Researcher: How does an antibody grip a site made largely of strands, where acidic and basic side chains crowd around a few hydrophobic ones? The target is a cytoplasmic protein from Bacteria candidate phyla.

Target sequence: MPDRFFIGSCNLDLHVDSCQSLKDKRRIITSLKEKVKNRYNVAMCEFGDLSLWQRTRLGVVTCGNNKQHVDSSLKAVLDYIRKFRAISVVDFDIHVS

Starting antibody Fv: VH: QVQLQESGPGLVKPSETLSLTCTVSGFSVHNRIWHWVRQAPGKGLEWLGVIDSGDNTKYNTPFTSRLTISVDTSKNQFSLKLSSVTAADTAVYYCARISLRDRSHWGQGTLVTVSS VL: EIVLTQSPDFQSVTPKEKVTITCRASQSVSTYLHWYQQKPDQSPKLLIKHASTLLSGIPSRFSGSGSGTDFTLTINSLEAEDAATYYCQQLLKLPFTFGQGTKLEIK

Co-folded model of the target and the binder:
Amino acid sequence: MPDRFFIGSCNLDLHVDSCQSLKDKRRIITSLKEKVKNRYNVAMCEFGDLSLWQRTRLGVVTCGNNKQHVDSSLKAVLDYIRKFRAISVVDFDIHVS
Amino acid sequence: QVQLQESGPGLVKPSETLSLTCTVSGFSVHNRIWHWVRQAPGKGLEWLGVIDSGDNTKYNTPFTSRLTISVDTSKNQFSLKLSSVTAADTAVYYCARISLRDRSHWGQGTLVTVSS
Amino acid sequence: EIVLTQSPDFQSVTPKEKVTITCRASQSVSTYLHWYQQKPDQSPKLLIKHASTLLSGIPSRFSGSGSGTDFTLTINSLEAEDAATYYCQQLLKLPFTFGQGTKLEIK
Repeated sequence: MPDRFFIGSCNLDLHVDSCQSLKDKRRIITSLKEKVKNRYNVAMCEFGDLSLWQRTRLGVVTCGNNKQHVDSSLKAVLDYIRKFRAISVVDFDIHVS
Repeated sequence: QVQLQESGPGLVKPSETLSLTCTVSGFSVHNRIWHWVRQAPGKGLEWLGVIDSGDNTKYNTPFTSRLTISVDTSKNQFSLKLSSVTAADTAVYYCARISLRDRSHWGQGTLVTVSS
Repeated sequence: EIVLTQSPDFQSVTPKEKVTITCRASQSVSTYLHWYQQKPDQSPKLLIKHASTLLSGIPSRFSGSGSGTDFTLTINSLEAEDAATYYCQQLLKLPFTFGQGTKLEIK
């Protein structure tokens, strides 16, 4: 089989529930990012809605040699993120190339 | 192409449970966020709730005690149940995909009448 | 929750005229506002996402503007097919509420 390399991304629009300040949001999102990176082999960034209390846009990136494994890994990360009660997923997209 | 289709009984008796199913084609129900919206005859649109997975739901405040939204990935469907209905629940019910990134997709709507 | 108030509730308009519909939010929604068109016995159709982004396939006579609390949908040269009810919806904060609607009719 030829050598294969796939890059996967998941980008999320999050609602931050019961947040009262940018400091509260930053604490919640920093904790979320740390917990995900401790459990999964991914890179993450907050890339949008940085000045809003109620919202953030979060990017997750990973790679692998099997397209289905990369897709499944991102779906597992998404399912893990969905379990955080402090946030709600408003929209997301998963792409593997 | 993506299509959404509501199905369920058109007539429900007061105090019973209104139950609707949205059948999705063209997309996996698992990979998207799904909404329910209703519209009483001659009235405006009312957002009911959203589901982003099999168990992560958010409901509009008046419906938190009566509304259940669920997903059946094996049938590629998501569903709505509204308990203890009254005449005020008579409406056209829409299932929808409401996206921040691309076009939205709405079912054609189904009228549910609550009457004795 | 965030209340969206549209103006006007109803407007009878002449073809080729410019039409402006407003949506005012009770608190800031940033740019998280969609505009829909709904014709009788039809489901809503998304015209404009994220305050100002026109969806592909929507005529260029439609435009949206605004941020924060004040938003505007504009139809630059009304056509007969534009007779419909128009709704705004905010998607910043749960619950994702709609405005009460604006009905346009042709004179």

Modeller: It has to cover nonpolar surface while giving the charges partners, and a ranked series of variants compares ways of doing so. All structures and binding outcomes here are computational estimates, and none has been measured. Numbering is sequential along each chain, and each trial is compared with the parent sequence, the best design so far.

Researcher: What does VL Leu94→Phe do?

Modeller: It gives a better predicted binder and becomes the parent sequence. In CDR-L3, leucine rests against target His15 and hydrogen-bonds to it through the backbone. Phenylalanine loses that bond but spreads across target His15, Ser88 and Val90. The wider coverage probably outweighs the losses, which include the salt bridge from VH Arg101 to target Asp91.

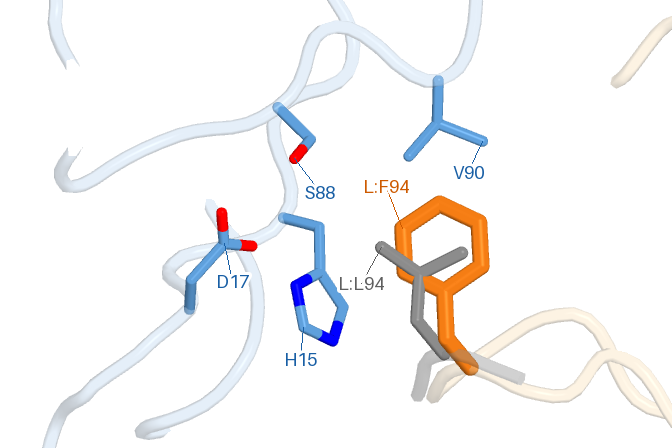
VL Leu94→Phe, with the old side chain gray, the new one orange, and target His15, Asp17, Ser88 and Val90 blue. In every panel, a dashed line is a polar contact in that particular model; a bond that most other predictions lack is treated as absent in the text.

Researcher: And VH Arg32→Tyr, in CDR-H1?

Modeller: Predicted binding is about the same, so arginine stays. It lies against target Phe92, whereas tyrosine only grazes that ring and target Arg82. VH Arg101 regains its salt bridge to target Asp91, with no net benefit.

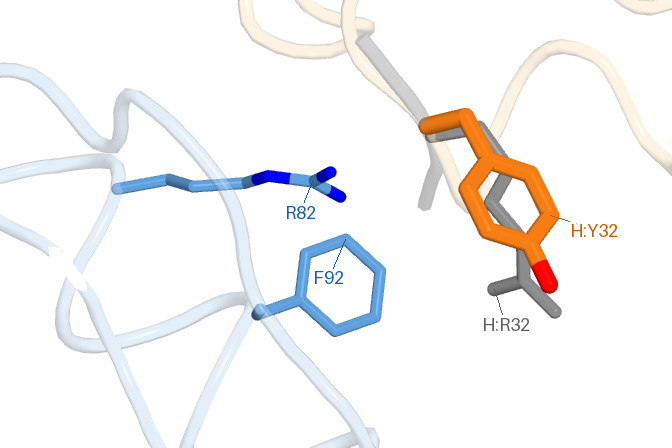
VH Arg32→Tyr beside target Arg82 and Phe92.

Researcher: How does VL Leu92→Phe fare?

Modeller: It outperforms the parent sequence in silico and is kept. Leucine at this CDR-L3 position meets only target Arg55. Phenylalanine also reaches target His15 and Gln54, and its backbone hydrogen-bonds to Arg55. A flat ring can lie along such planar polar groups, which may explain the gain. Meanwhile, VH trades some polar contacts for packing by CDR-H1.

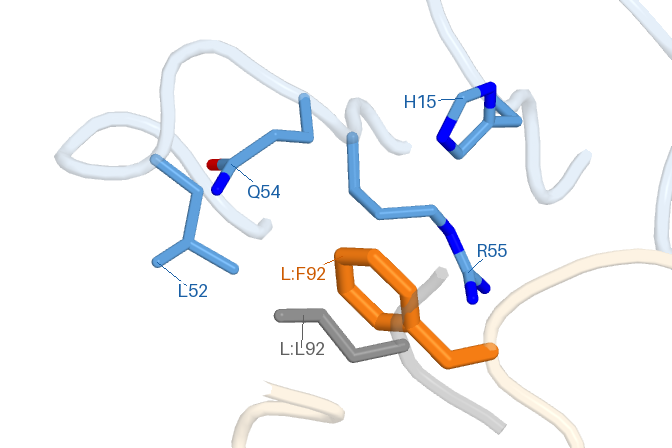
VL Leu92→Phe among target His15, Leu52, Gln54 and Arg55.

Researcher: What about VH Asn56→Gln, in CDR-H2?

Modeller: That variant is a poorer predicted binder and is dropped. Asparagine sits against target Arg82, while the longer glutamine hydrogen-bonds to its backbone. CDR-H1 loses contact with target Lys75 and Ile94, so the new bond may come at the expense of the fit elsewhere.

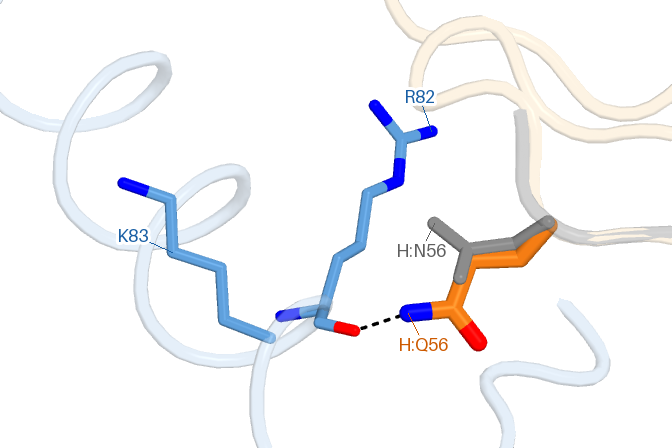
VH Asn56→Gln near target Arg82 and Lys83, with the old binder superimposed on the new pose.

Researcher: What happens with VH Arg32→Val?

Modeller: It ties in silico, and the parent sequence stands. Both side chains merely brush target Phe92 and Asp93. Hydrogen bonds appear nearby, including one from VH His30 to target Lys75, without lifting the ranking.

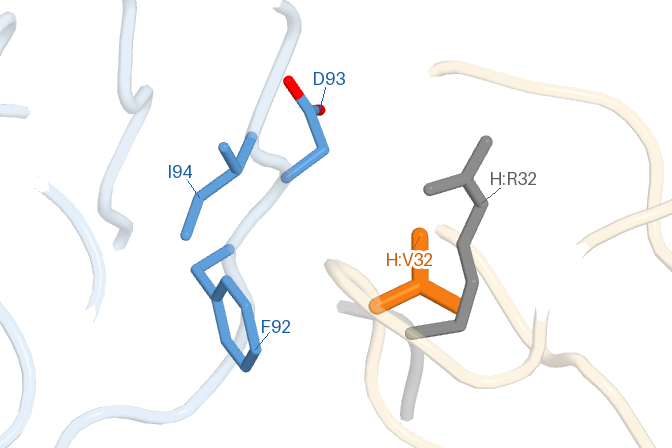
VH Arg32→Val beside target Phe92, Asp93 and Ile94.

Researcher: And VH Arg32→His?

Modeller: Predicted binding again hardly moves, so the mutation is not adopted. Histidine keeps the faint contact with target Phe92 but not Asp93. This side chain seems too peripheral to matter much.

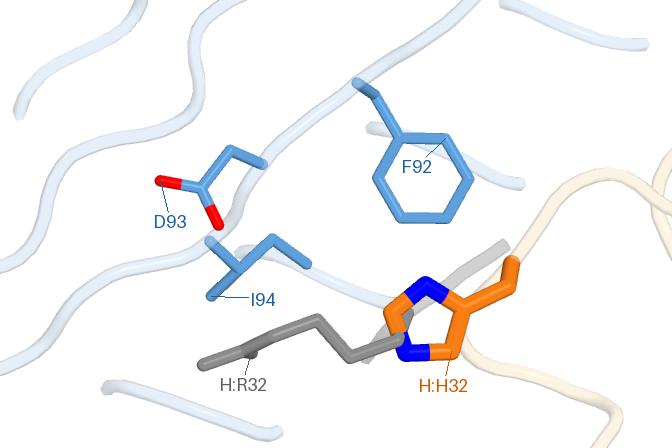
VH Arg32→His beside target Phe92, Asp93 and Ile94.

Researcher: What does the trial of VL Phe92→Ser show?

Modeller: Serine underperforms in silico, so phenylalanine remains. The small hydroxyl-bearing residue hydrogen-bonds to target Gln54 but gives up the ring's packing against target His15, Gln54 and Arg55, along with the backbone bond to Arg55. Coverage appears to be worth more here than the new polar contact.

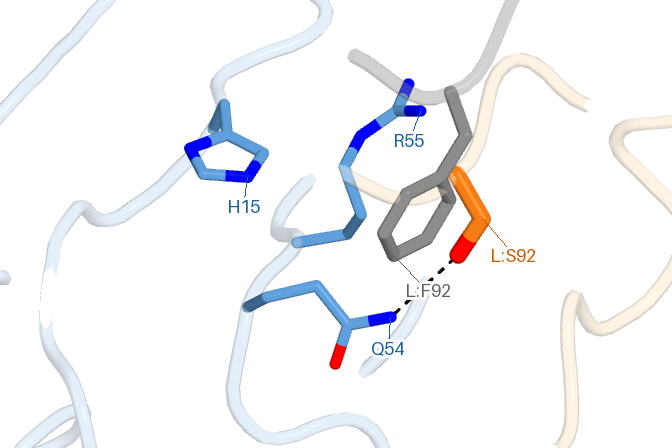
VL Phe92→Ser with target His15, Gln54 and Arg55.

Researcher: In CDR-H3, what about VH Leu100→His?

Modeller: It is a comparable predicted binder, and leucine stays. Leucine lies against target Asp13 and Asp91, with a backbone hydrogen bond to the latter. Histidine only skims target Arg55 and Asp91. New contacts elsewhere, including a salt bridge from VH Arg97 to target Asp91, may compensate.

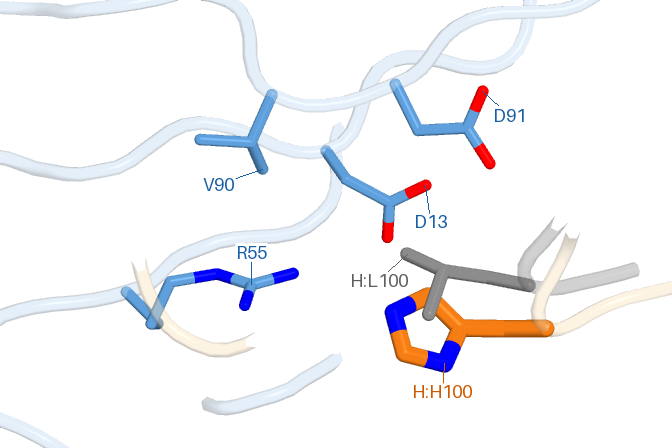
VH Leu100→His with target Asp13, Arg55, Val90 and Asp91.

Researcher: How does the charge reversal VL Lys93→Asp turn out?

Modeller: The result is a better predicted binder and the new parent sequence. Lysine simply leans on target His15, whereas aspartate hydrogen-bonds to it, and a carboxylate is a natural partner for an imidazole NH. The gain may also reflect CDR-H2, where VH Lys58 recovers a salt bridge to target Asp17 and VH Asn56 a bond to the backbone of target Arg82.

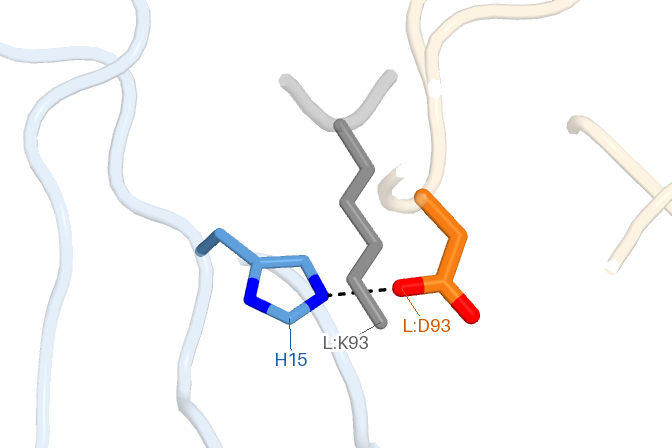
VL Lys93→Asp beside target His15.

Researcher: What comes of VH Arg32→His + VH Gly54→Pro?

Modeller: Together they outperform the parent sequence in silico, and both are carried forward. Their own contacts do not explain why: VH position 32 grazes target Arg82 and Phe92 either way, and neither glycine nor proline steadily touches the target. Elsewhere, VH His30 gains a hydrogen bond to target Asp79 and VH Arg101 a salt bridge to target Asp91, while VH Ser53 loses its bond to target Arg82. Proline might stiffen CDR-H2, but no trial tests it alone, and histidine's tie comes from a different parent sequence, so the credit belongs to the pair.

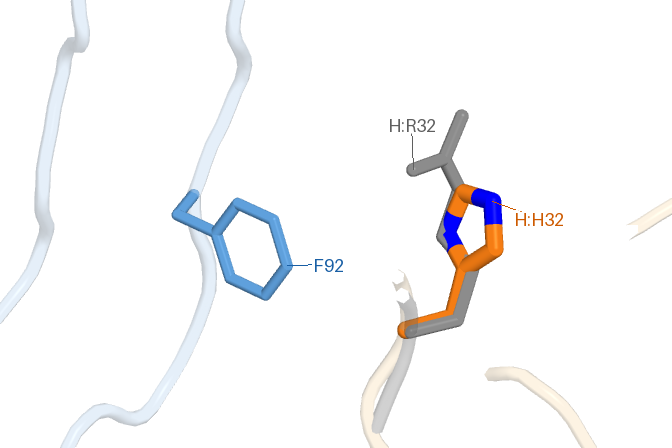
VH Arg32→His beside target Phe92.

Researcher: And VL Phe94→Val?

Modeller: Valine makes a poorer predicted binder and is set aside. The ring covers target His15 and Ser88, while valine holds no lasting contact, probably because it is too short. Nearby, VL Phe96 also loses its packing against target Val90.

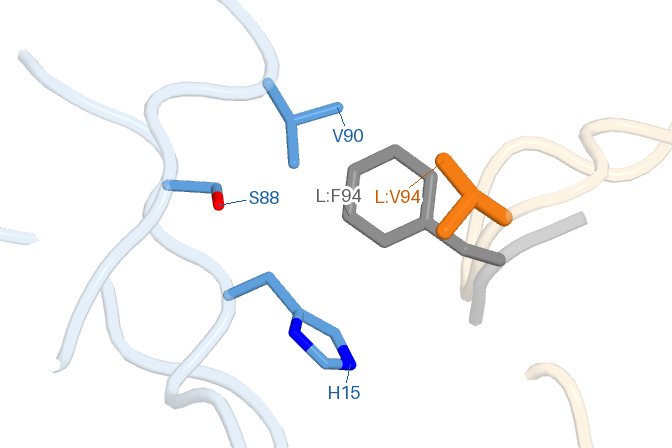
VL Phe94→Val with target His15, Ser88 and Val90.

Researcher: How about VH His32→Arg + VL Phe92→Leu?

Modeller: This pair underperforms in silico, and neither mutation is kept. Arginine lacks histidine's light touch on target Arg82 and Phe92, and VH His30 loses hydrogen bonds to target Asp79 and Arg82. Leucine holds on to target Arg55 but lacks the ring's reach to target Leu52 and Gln54. The earlier single mutations point toward the lost ring as a cause, though this trial cannot separate the two.

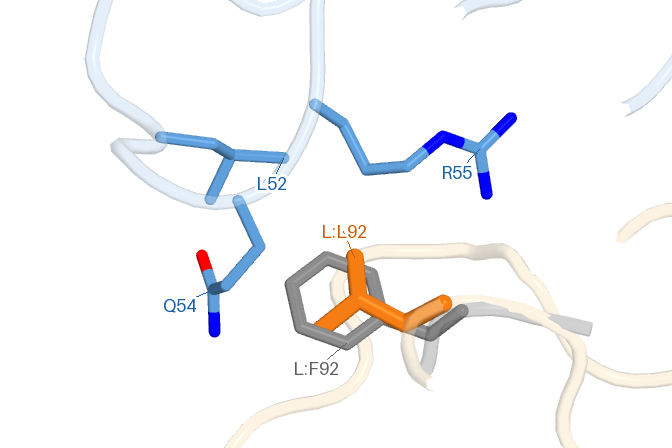
VL Phe92→Leu with target Leu52, Gln54 and Arg55.

Researcher: What does VL Ser30→Asn do in CDR-L1?

Modeller: It leaves predicted binding essentially level, so serine stays. Asparagine settles against target Leu52, which serine only brushes, but the closer contact seems to add little.

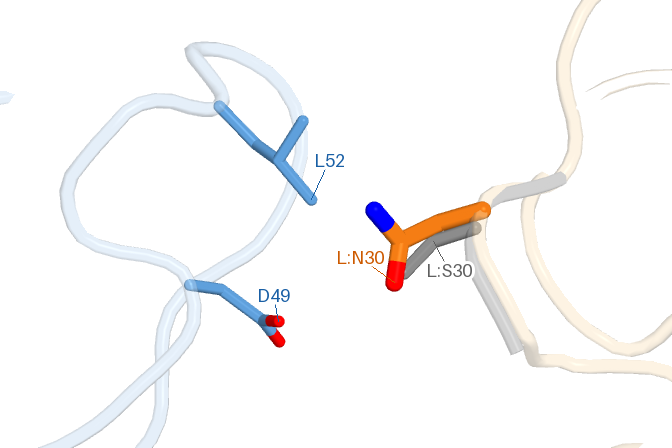
VL Ser30→Asn near target Asp49 and Leu52.

Researcher: And VH Ile33→Phe, in CDR-H1?

Modeller: In silico it underperforms, and isoleucine is retained. Isoleucine fits along the target strand from Val89 to Phe92, whereas phenylalanine meets only Val90. CDR-H2 exchanges contacts with target Arg82 for others, and the salt bridge from VH Arg101 to target Asp91 disappears. The ring may be too bulky to seat against this strand.

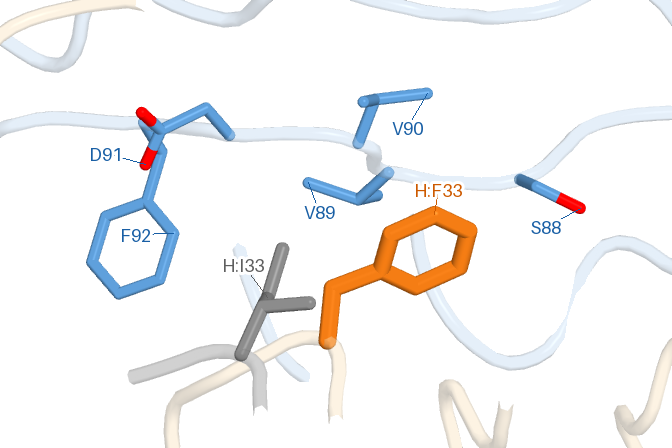
VH Ile33→Phe along target Ser88, Val89, Val90, Asp91 and Phe92.

Researcher: What about VH Arg101→Lys, in CDR-H3?

Modeller: The two are similar predicted binders, and arginine stays. Arginine forms salt bridges with target Asp13 and Asp91 and hydrogen-bonds to both the side chain and backbone of target Asn11. Lysine keeps the Asp13 bridge and the bond to Asn11's side chain, and uses its own backbone to bond to Asp91. Either cation seems to suit this acidic patch, although both sit near the like charge of target Arg57.

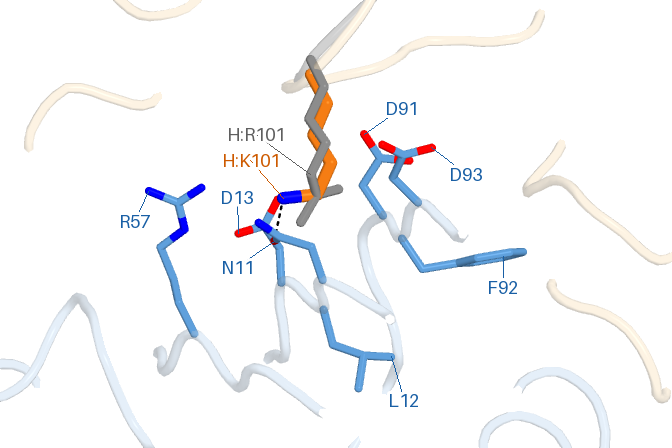
VH Arg101→Lys among target Asn11, Asp13, Arg57, Asp91 and Phe92.

Researcher: Which design ranks highest overall?

Modeller: The one carrying VH Arg32→His + VH Gly54→Pro + VL Leu92→Phe + VL Lys93→Asp + VL Leu94→Phe. It is a far better predicted binder than the start, and its interface is modelled with confidence.

Final sequence: VH: QVQLQESGPGLVKPSETLSLTCTVSGFSVHNHIWHWVRQAPGKGLEWLGVIDSPDNTKYNTPFTSRLTISVDTSKNQFSLKLSSVTAADTAVYYCARISLRDRSHWGQGTLVTVSS VL: EIVLTQSPDFQSVTPKEKVTITCRASQSVSTYLHWYQQKPDQSPKLLIKHASTLLSGIPSRFSGSGSGTDFTLTINSLEAEDAATYYCQQLFDFPFTFGQGTKLEIK

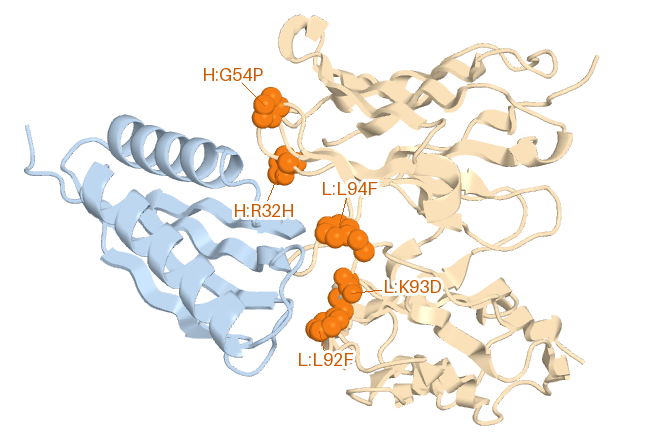
The whole final complex, with the target pale blue, the binder pale orange and the side chains that differ from the start as orange spheres.

Researcher: So what does this target want from a binder?

Modeller: The predictions favor a CDR-L3 with aromatic rings on either side of a hydrogen-bond acceptor. VL Phe92 covers target Leu52, Gln54 and Arg55, VL Asp93 bonds to target His15, and VL Phe94 lies over target His15 and Ser88.

In VH, they favor branched, aliphatic Ile33 against the target strand around Val90, and accept arginine or lysine at position 101 beside target Asp13. VH His32 and Pro54 are favored as a pair despite little direct contact. The modelled interface also pairs VH Asp52 with target Arg82 and VH Lys58 with target Asp17, though no trial varies them.

The single mutations at VH 32, VH 100 and VL 30 make little difference. The predictions argue against smaller side chains at VL 92 or 94, a bulky ring at VH 33, and the longer amide at VH 56. An added hydrogen bond is no guarantee of better predicted binding, especially when packing is lost with it.